Q: A phenylalanine sits one residue from the end of the target, a DUF2384 domain-containing protein from Bradyrhizobium, or possibly one domain of it.

The target sequence is: MSTEPPAKVAALEIQMLVDRVFGEAKKGEVWLQRPNMYLSGRKPADLLNDEAGAMVVREMLERIDHGIFA

The starting design, a helical minibinder of 82 residues, is: SPLEEYKRLLAKSLREVGSMYESLSKEEVEELARMIIEYADEETAREAAKAVSIIKMLGGADEEMAREYLEDIRELLEEARQ

Co-folded model of the target and the binder:
């Protein structure tokens, strides 16, 4: 039994968060495609391939958006 | 008070992320950190915290983008100071 993962919905939701956090789609795209030290050198975009990685990226963006800087 | 503790942690974080970037003036970062303590109300502190979090998340890369968010912090704090 398999269901297609909700990665497509998660990606759209994350894109909305990225746009909100960074203020411009171009800045958000740069961030998504750049290796990030807080992700052990992985690109945020590369984590969006499965549900667990997408949740990590979402939590990063939500912490930024809510002013949680620790 | 919780707000004062939040502002102290925010000022500390601003100093830490400021040191990650060669293009950010240490004098300017220190001035803004002190202005957070002295002038920021809760709303200003939360908006400044968003900018600090973004600068931190850039991980020392993208000097121009970090500079732009530091400018945003300055504008927030200048308005709070009048």

What kind of evidence do we have?

A: Every structure, and every gain, loss or tie, is calculated rather than measured. Each step makes substitutions in the binder and is compared with the current lead, initially the starting design, which has no reliable placement on the target.

Q: Would Lys50 to Glu, Ile54 to Tyr and Glu68 to Asp make binding worse or better?

A: Worse, in the prediction. These changes in helices 3 and 4 leave the binder without a dependable position, so no contacts explain the decline.

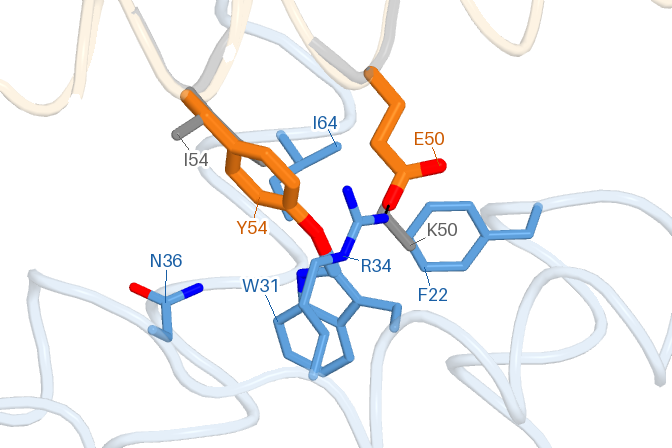
Lys50 to Glu and Ile54 to Tyr near target Phe22, Trp31 and Ile64, with the old binder laid onto the new pose, old side chains gray, new ones orange and target residues blue. Throughout, dashed lines are the polar contacts of just the one model drawn; the discussion ignores those that don't recur across predictions.

Q: Do Leu9 to Thr, Ala49 to Leu and Ile54 to Phe render the binder less effective?

A: Yes, it is predicted to be less effective. Helix 3 gains greasy bulk and helix 1 loses some, but the placement remains too uncertain to say why this hurts.

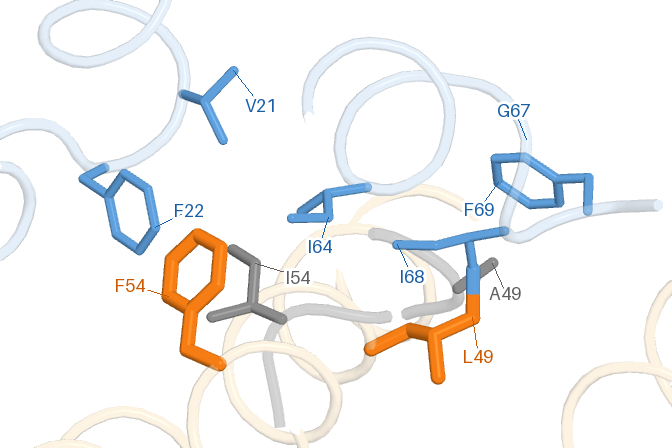
Ile54 to Phe and Ala49 to Leu near target Phe22, Ile64 and Phe69.

Q: Does Arg46 to Lys give the target a stronger partner?

A: No, the model suggests a roughly equivalent one. Helix 3 keeps its positive charge, the pose is still unresolved, and the starting design stays the current lead.

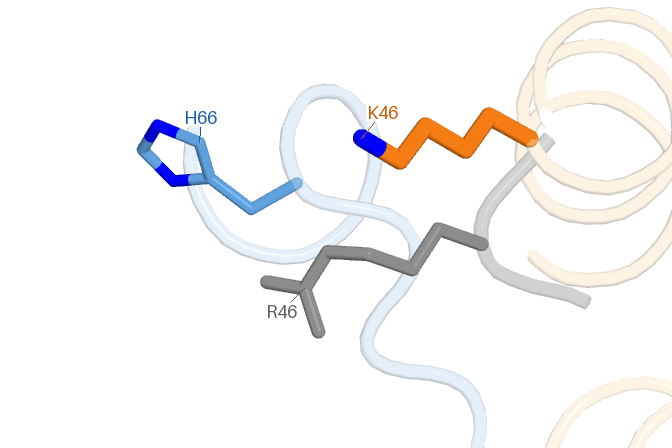
Arg46 to Lys near target His66.

Q: Do Leu9 to Ser, Ser53 to Thr and Leu58 to Phe reduce binding?

A: No, they increase predicted binding, and all are kept. A defined interface emerges. Ser9, in helix 1, rests against target Phe69. Thr53, in helix 3, lies against target Ile64, Ile68 and Phe69 and hydrogen-bonds to the Phe69 backbone, while Phe58 grazes target Trp31 and the loop from Arg34 to Met37. Threonine's methyl and hydroxyl plausibly suit a greasy patch with exposed backbone, though the credit belongs to the trio.

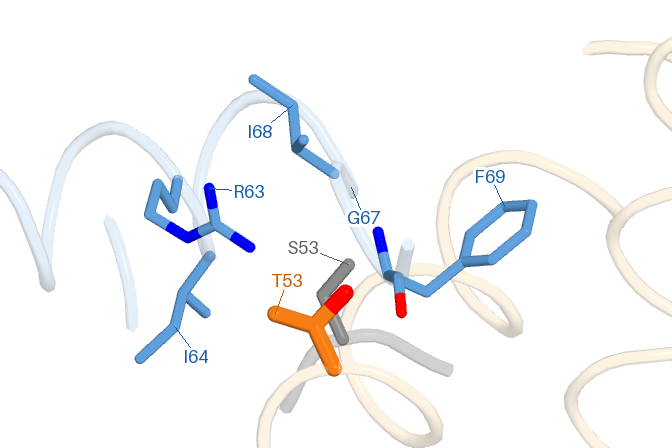
Ser53 to Thr near target Ile64, Ile68 and Phe69.

Q: Is binding better after Ser13 to Gln and Tyr69 to Gln?

A: No, it is computed to be worse. Ser13 lies against target Phe69, and the binder's Tyr69, in helix 4, brushes target Phe22. With the glutamines, the pose becomes uncertain. A longer side chain at 13 may crowd the target's ring, but either change could be responsible.

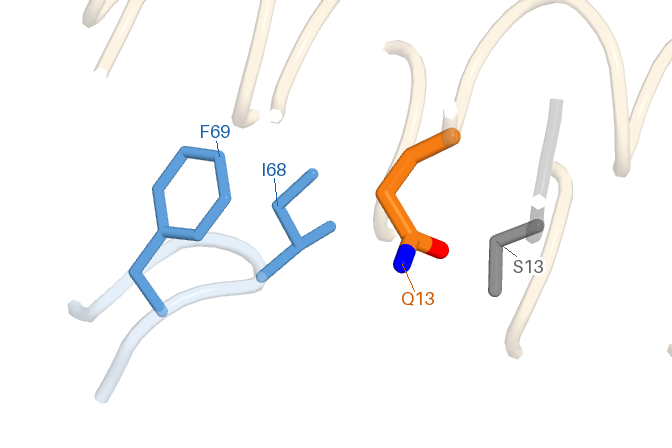
Ser13 to Gln near target Ile68 and Phe69.

Q: Would Asp62 to Tyr weaken binding or strengthen it?

A: Predicted binding is far weaker. Asp62, in the loop between helices 3 and 4, forms a salt bridge with target Arg34. Tyrosine is bulky and uncharged, and the variant has no reliable placement, which suggests that the charge pair helps anchor the binder.

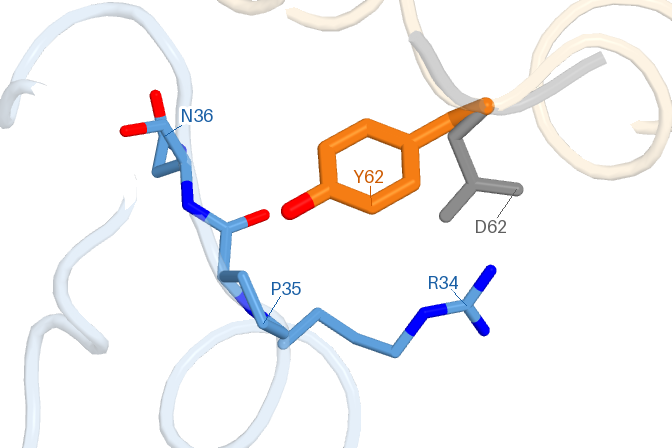
Asp62 to Tyr near target Arg34, Pro35 and Asn36, with the variant laid onto the earlier pose.

Q: Do Glu22 to Lys and Lys56 to Ala make the binder less effective?

A: No, it is modelled as more effective, and both carry forward. Loop position 22 makes no lasting contact either way. Lys56, in helix 3, hydrogen-bonds to the backbone of target Phe69, whereas alanine only skims that residue. The bond is apparently dispensable, but the contacts don't explain the gain.

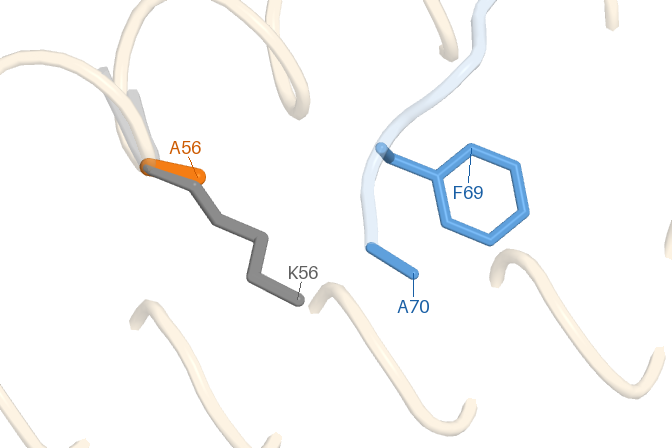
Lys56 to Ala near target Phe69 and Ala70.

Q: Does Leu3 to Phe make a stronger partner for the target?

A: Yes, a far stronger one by prediction, and it becomes the current lead. Neither side chain, near the start of helix 1, keeps contact with the target. Elsewhere, the binder's Phe58 now settles against target Asn36. The effect seems indirect, perhaps through the packing of the binder's own helices.

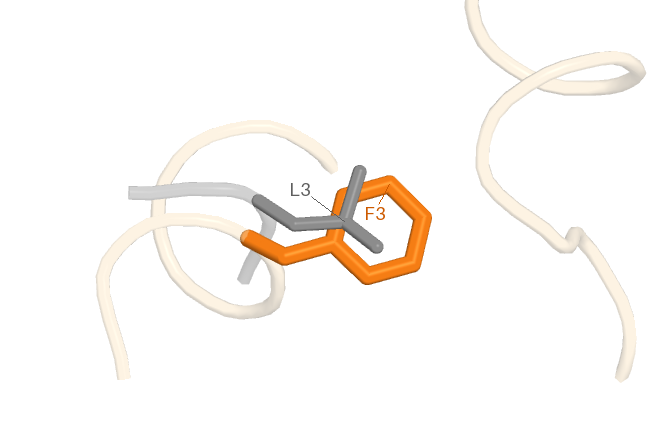
Leu3 to Phe, with no target residue close enough to draw.

Q: Do Arg34 to Glu, Glu38 to Lys and Arg81 to Lys lower binding?

A: No, expected binding rises, and all three are retained. These binder positions, in helices 2 and 4, have no persistent target contact before or after. The binder's Lys50 also loses a hydrogen bond to the backbone of target Val21, so the interface offers no clear reason for the improvement.

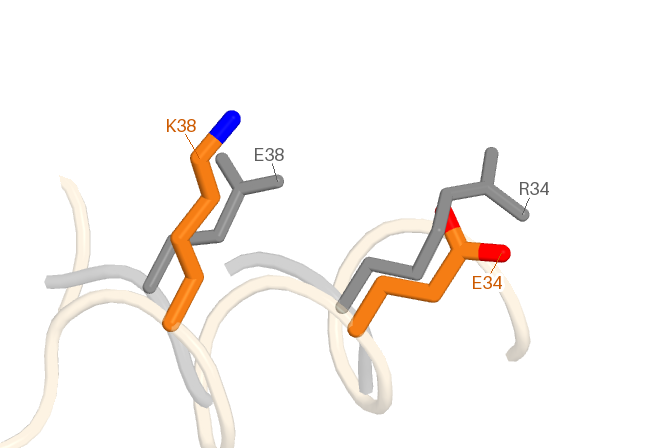
Arg34 to Glu and Glu38 to Lys, with no target residue close enough to draw.

Q: Does binding improve with Val52 to Tyr, Ile54 to Tyr and Phe58 to Tyr?

A: No, it is predicted to be much worse. Along helix 3, Val52 touches target Phe69, Ile54 nestles against target Phe22 and Ile64, and Phe58 leans on target Arg34 and Asn36. With three tyrosines, no trustworthy pose remains. Added bulk and hydroxyls may disturb this close fit.

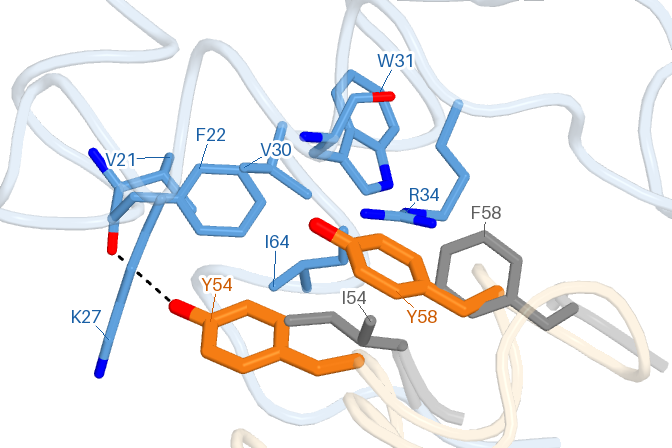
Phe58 to Tyr and Ile54 to Tyr near target Phe22, Trp31, Arg34 and Ile64.

Q: Would Lys50 to Thr, Ile54 to Leu and Tyr69 to Glu hurt or help?

A: They hurt predicted binding badly. Lys50 lies against target Ile64 and Asp65 and forms a salt bridge with the latter, which threonine cannot do. Leucine reshapes the side chain facing target Phe22 and Ile64, and glutamate replaces a ring that brushes target Phe22, Lys27 and Trp31. The placement becomes unreliable, with no single culprit identifiable.

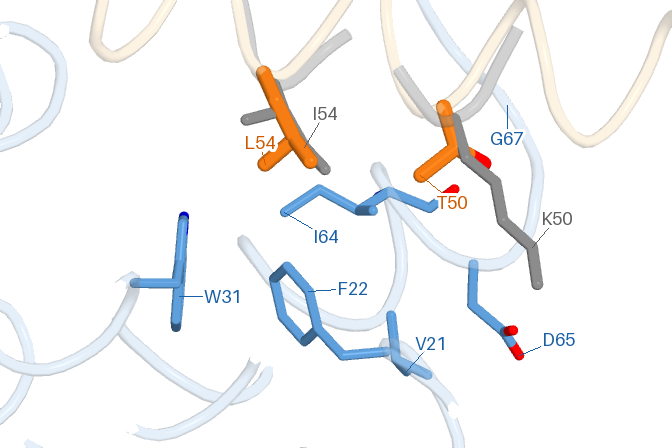
Lys50 to Thr and Ile54 to Leu near target Phe22, Ile64 and Asp65, with the variant laid onto the earlier pose.

Q: Do Lys50 to Tyr and Phe58 to Met leave the binder less effective?

A: Yes, far less effective in the model. The binder shifts, with Tyr50 meeting target Ile68 instead of pairing with Asp65, and Met58 meeting target Ile64 instead of Arg34 and Asn36. Ser9 and Val52 leave target Phe69, and Ala49 leaves target Gly67. The new hydrophobic contacts apparently cannot replace the old arrangement.

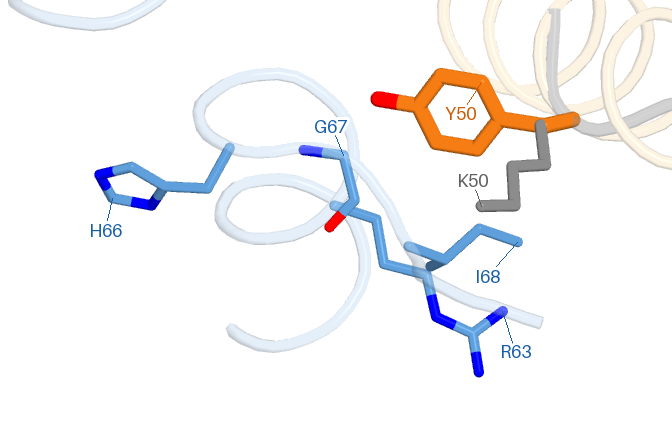
Lys50 to Tyr near target His66, Gly67 and Ile68, with the old binder laid onto the new pose.

Q: Does the target gain a stronger partner from Lys50 to Phe, Glu64 to Asp and Met65 to Leu?

A: No, a much weaker one is predicted, with no settled pose. Phenylalanine removes the charge facing target Asp65. In helix 4, Glu64 forms a salt bridge with target Arg34, and Met65 lies against target Val30 and Arg34. Their shorter replacements may not reach, though the effects cannot be separated.

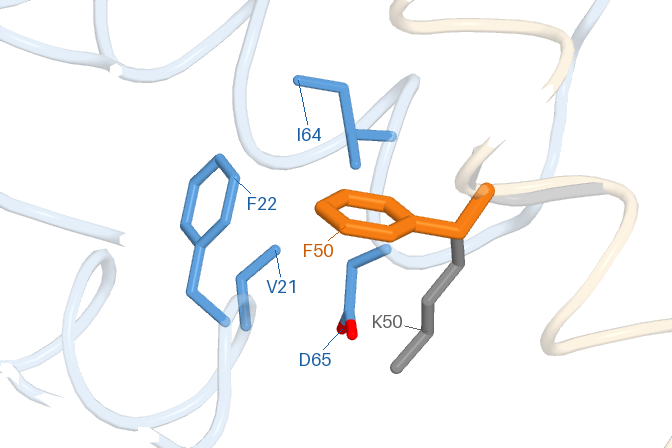
Lys50 to Phe near target Ile64 and Asp65, with the variant laid onto the earlier pose.

Q: Does Met57 to Asn reduce binding?

A: Yes, computed binding drops sharply. Met57, in helix 3, fits among target Tyr38, Met60, Arg63 and Ile64, and its backbone hydrogen-bonds to that of Tyr38. Asparagine keeps contact with target Tyr38 and Ile64 and hydrogen-bonds to target Trp31 and Asn36, but gives up the rest.

Nearby, Lys50 trades target Ile64 for Val21, Phe58 gains target Trp31, and Met65 gains target Lys27. Thr53 loses target Ile68 and its bond to target Phe69. A short polar group seems a poor filler for this largely greasy pocket, even with new hydrogen bonds.

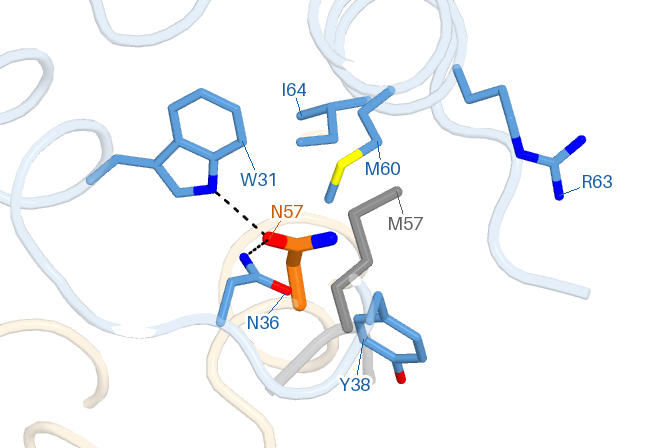
Met57 to Asn near target Trp31, Asn36, Tyr38, Met60 and Ile64.

Q: Is binding better after Leu10 to Phe and Ala49 to Leu?

A: No, the prediction is far worse. Leu10 and Ala49 both touch target Phe69, and neither replacement does, though Leu49 still meets target Gly67. Tyr6 and Ser9 also lose that ring, and Thr53 loses target Ile68. Ala56 gains packing on target Phe69 and Lys50 regains its bond to target Val21, without making up the difference. The larger side chains probably distort the cradle around the ring.

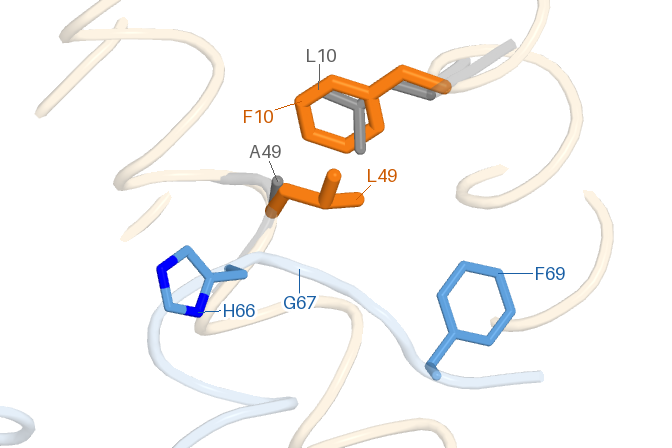
Ala49 to Leu and Leu10 to Phe near target Gly67 and Phe69.

Q: Would Ala49 to Phe alone make binding worse or better?

A: Far worse, as modelled, and the pose is no longer dependable. Alanine sits against target Gly67 and Phe69. Glycine lets a helix approach closely, so there is probably no room for a ring.

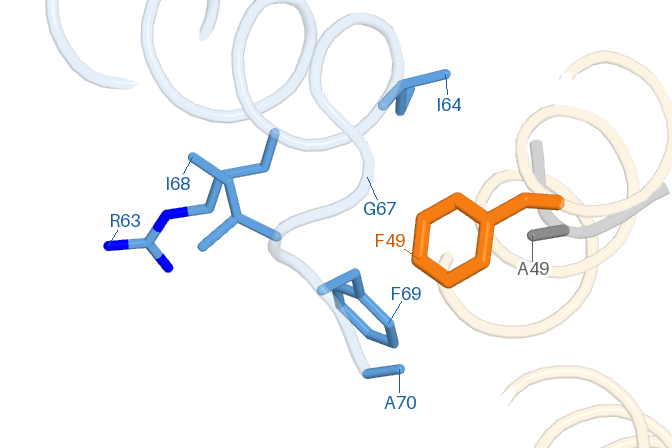
Ala49 to Phe near target Gly67, Ile68 and Phe69.

Q: Do Ala49 to His and Asp62 to Trp render the binder less effective?

A: Yes, it is expected to be much less effective, with no reliable placement. Histidine puts another ring by target Gly67, and tryptophan removes a salt bridge to target Arg34. Either could suffice, given how rings fare singly at these positions.

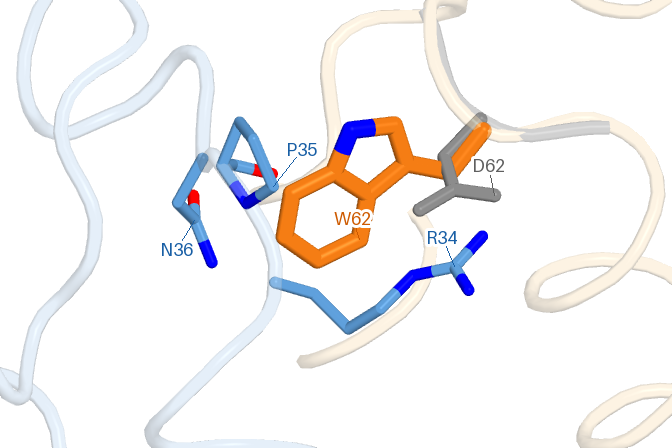
Asp62 to Trp near target Arg34, Pro35 and Asn36, with the variant laid onto the earlier pose.

Q: Do Lys50 to Ile, Met65 to Lys and Tyr69 to Ala yield a stronger partner?

A: No, a far weaker one in the prediction, and its position is uncertain. Isoleucine cannot pair with target Asp65, and alanine drops the tyrosine's light contacts. Lysine brings a positive charge to where Met65 meets target Val30 and Arg34, which may add repulsion.

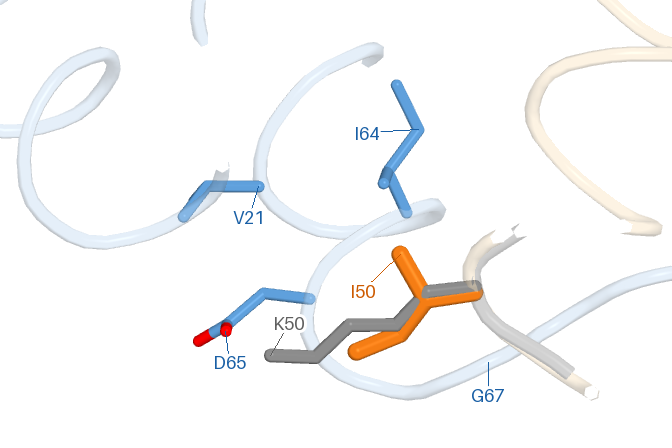
Lys50 to Ile near target Ile64 and Asp65, with the variant laid onto the earlier pose.

Q: Do Lys50 to Leu and Met57 to Leu decrease binding?

A: Yes, predicted binding falls steeply, and no clear pose survives. The charge facing target Asp65 disappears, and branched leucine may fit beside target Tyr38 and Met60 less well than flexible methionine. Their separate contributions are unknown.

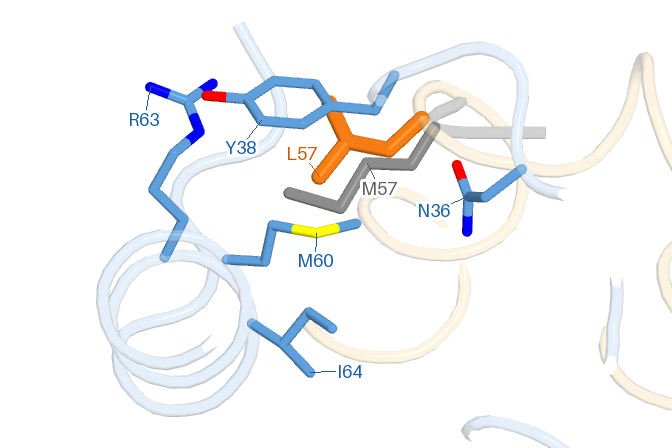
Met57 to Leu near target Tyr38, Met60 and Ile64, with the variant laid onto the earlier pose.

Q: Which design comes out best?

A: The current lead, carrying Leu3 to Phe, Leu9 to Ser, Glu22 to Lys, Arg34 to Glu, Glu38 to Lys, Ser53 to Thr, Lys56 to Ala, Leu58 to Phe and Arg81 to Lys. It is predicted to bind far better than the starting design, with a confidently modelled interface.

Its sequence is: SPFEEYKRSLAKSLREVGSMYKSLSKEEVEELAEMIIKYADEETAREAAKAVTIIAMFGGADEEMAREYLEDIRELLEEAKQ

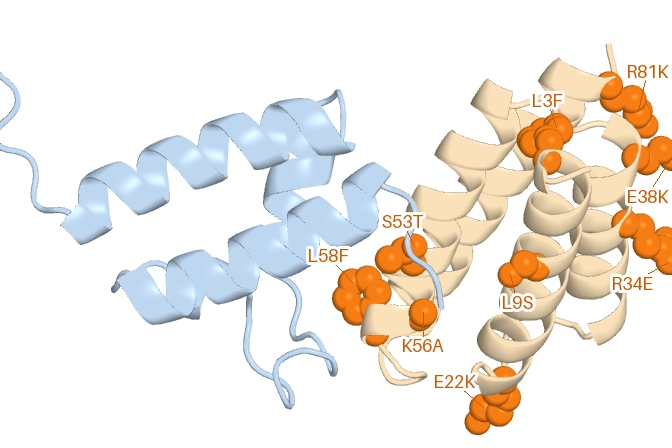
The final complex, with the target pale blue, the binder pale orange and side chains that differ from the start as orange spheres.

Q: What does this target want from a binder?

A: The predictions favor a snug cradle for target Phe69, built from the binder's Tyr6, Ser9, Leu10, Ser13, Ala49, Val52 and Thr53. Position 49 does best small, and Thr53 supplies both packing and a hydrogen bond to the target backbone. Hydrophobic side chains continue the interface: Ile54 against target Phe22 and Ile64, Met57 among target Tyr38, Met60 and Ile64, Phe58 and Ala61 along the target's Arg34 to Met37 loop, and Met65 on target Val30.

Complementary charges complete it, with Lys50 facing target Asp65, Asp62 and Glu64 facing target Arg34, and Asp72 facing target Lys27. Every variant lacking Lys50 fares worse, though always with other substitutions present. The clearest things to avoid are a ring at 49, an aromatic in place of Asp62 and a short polar residue at 57. Positions away from the interface also deserve attention, since Phe3 brings a large predicted gain without any steady contact with the target.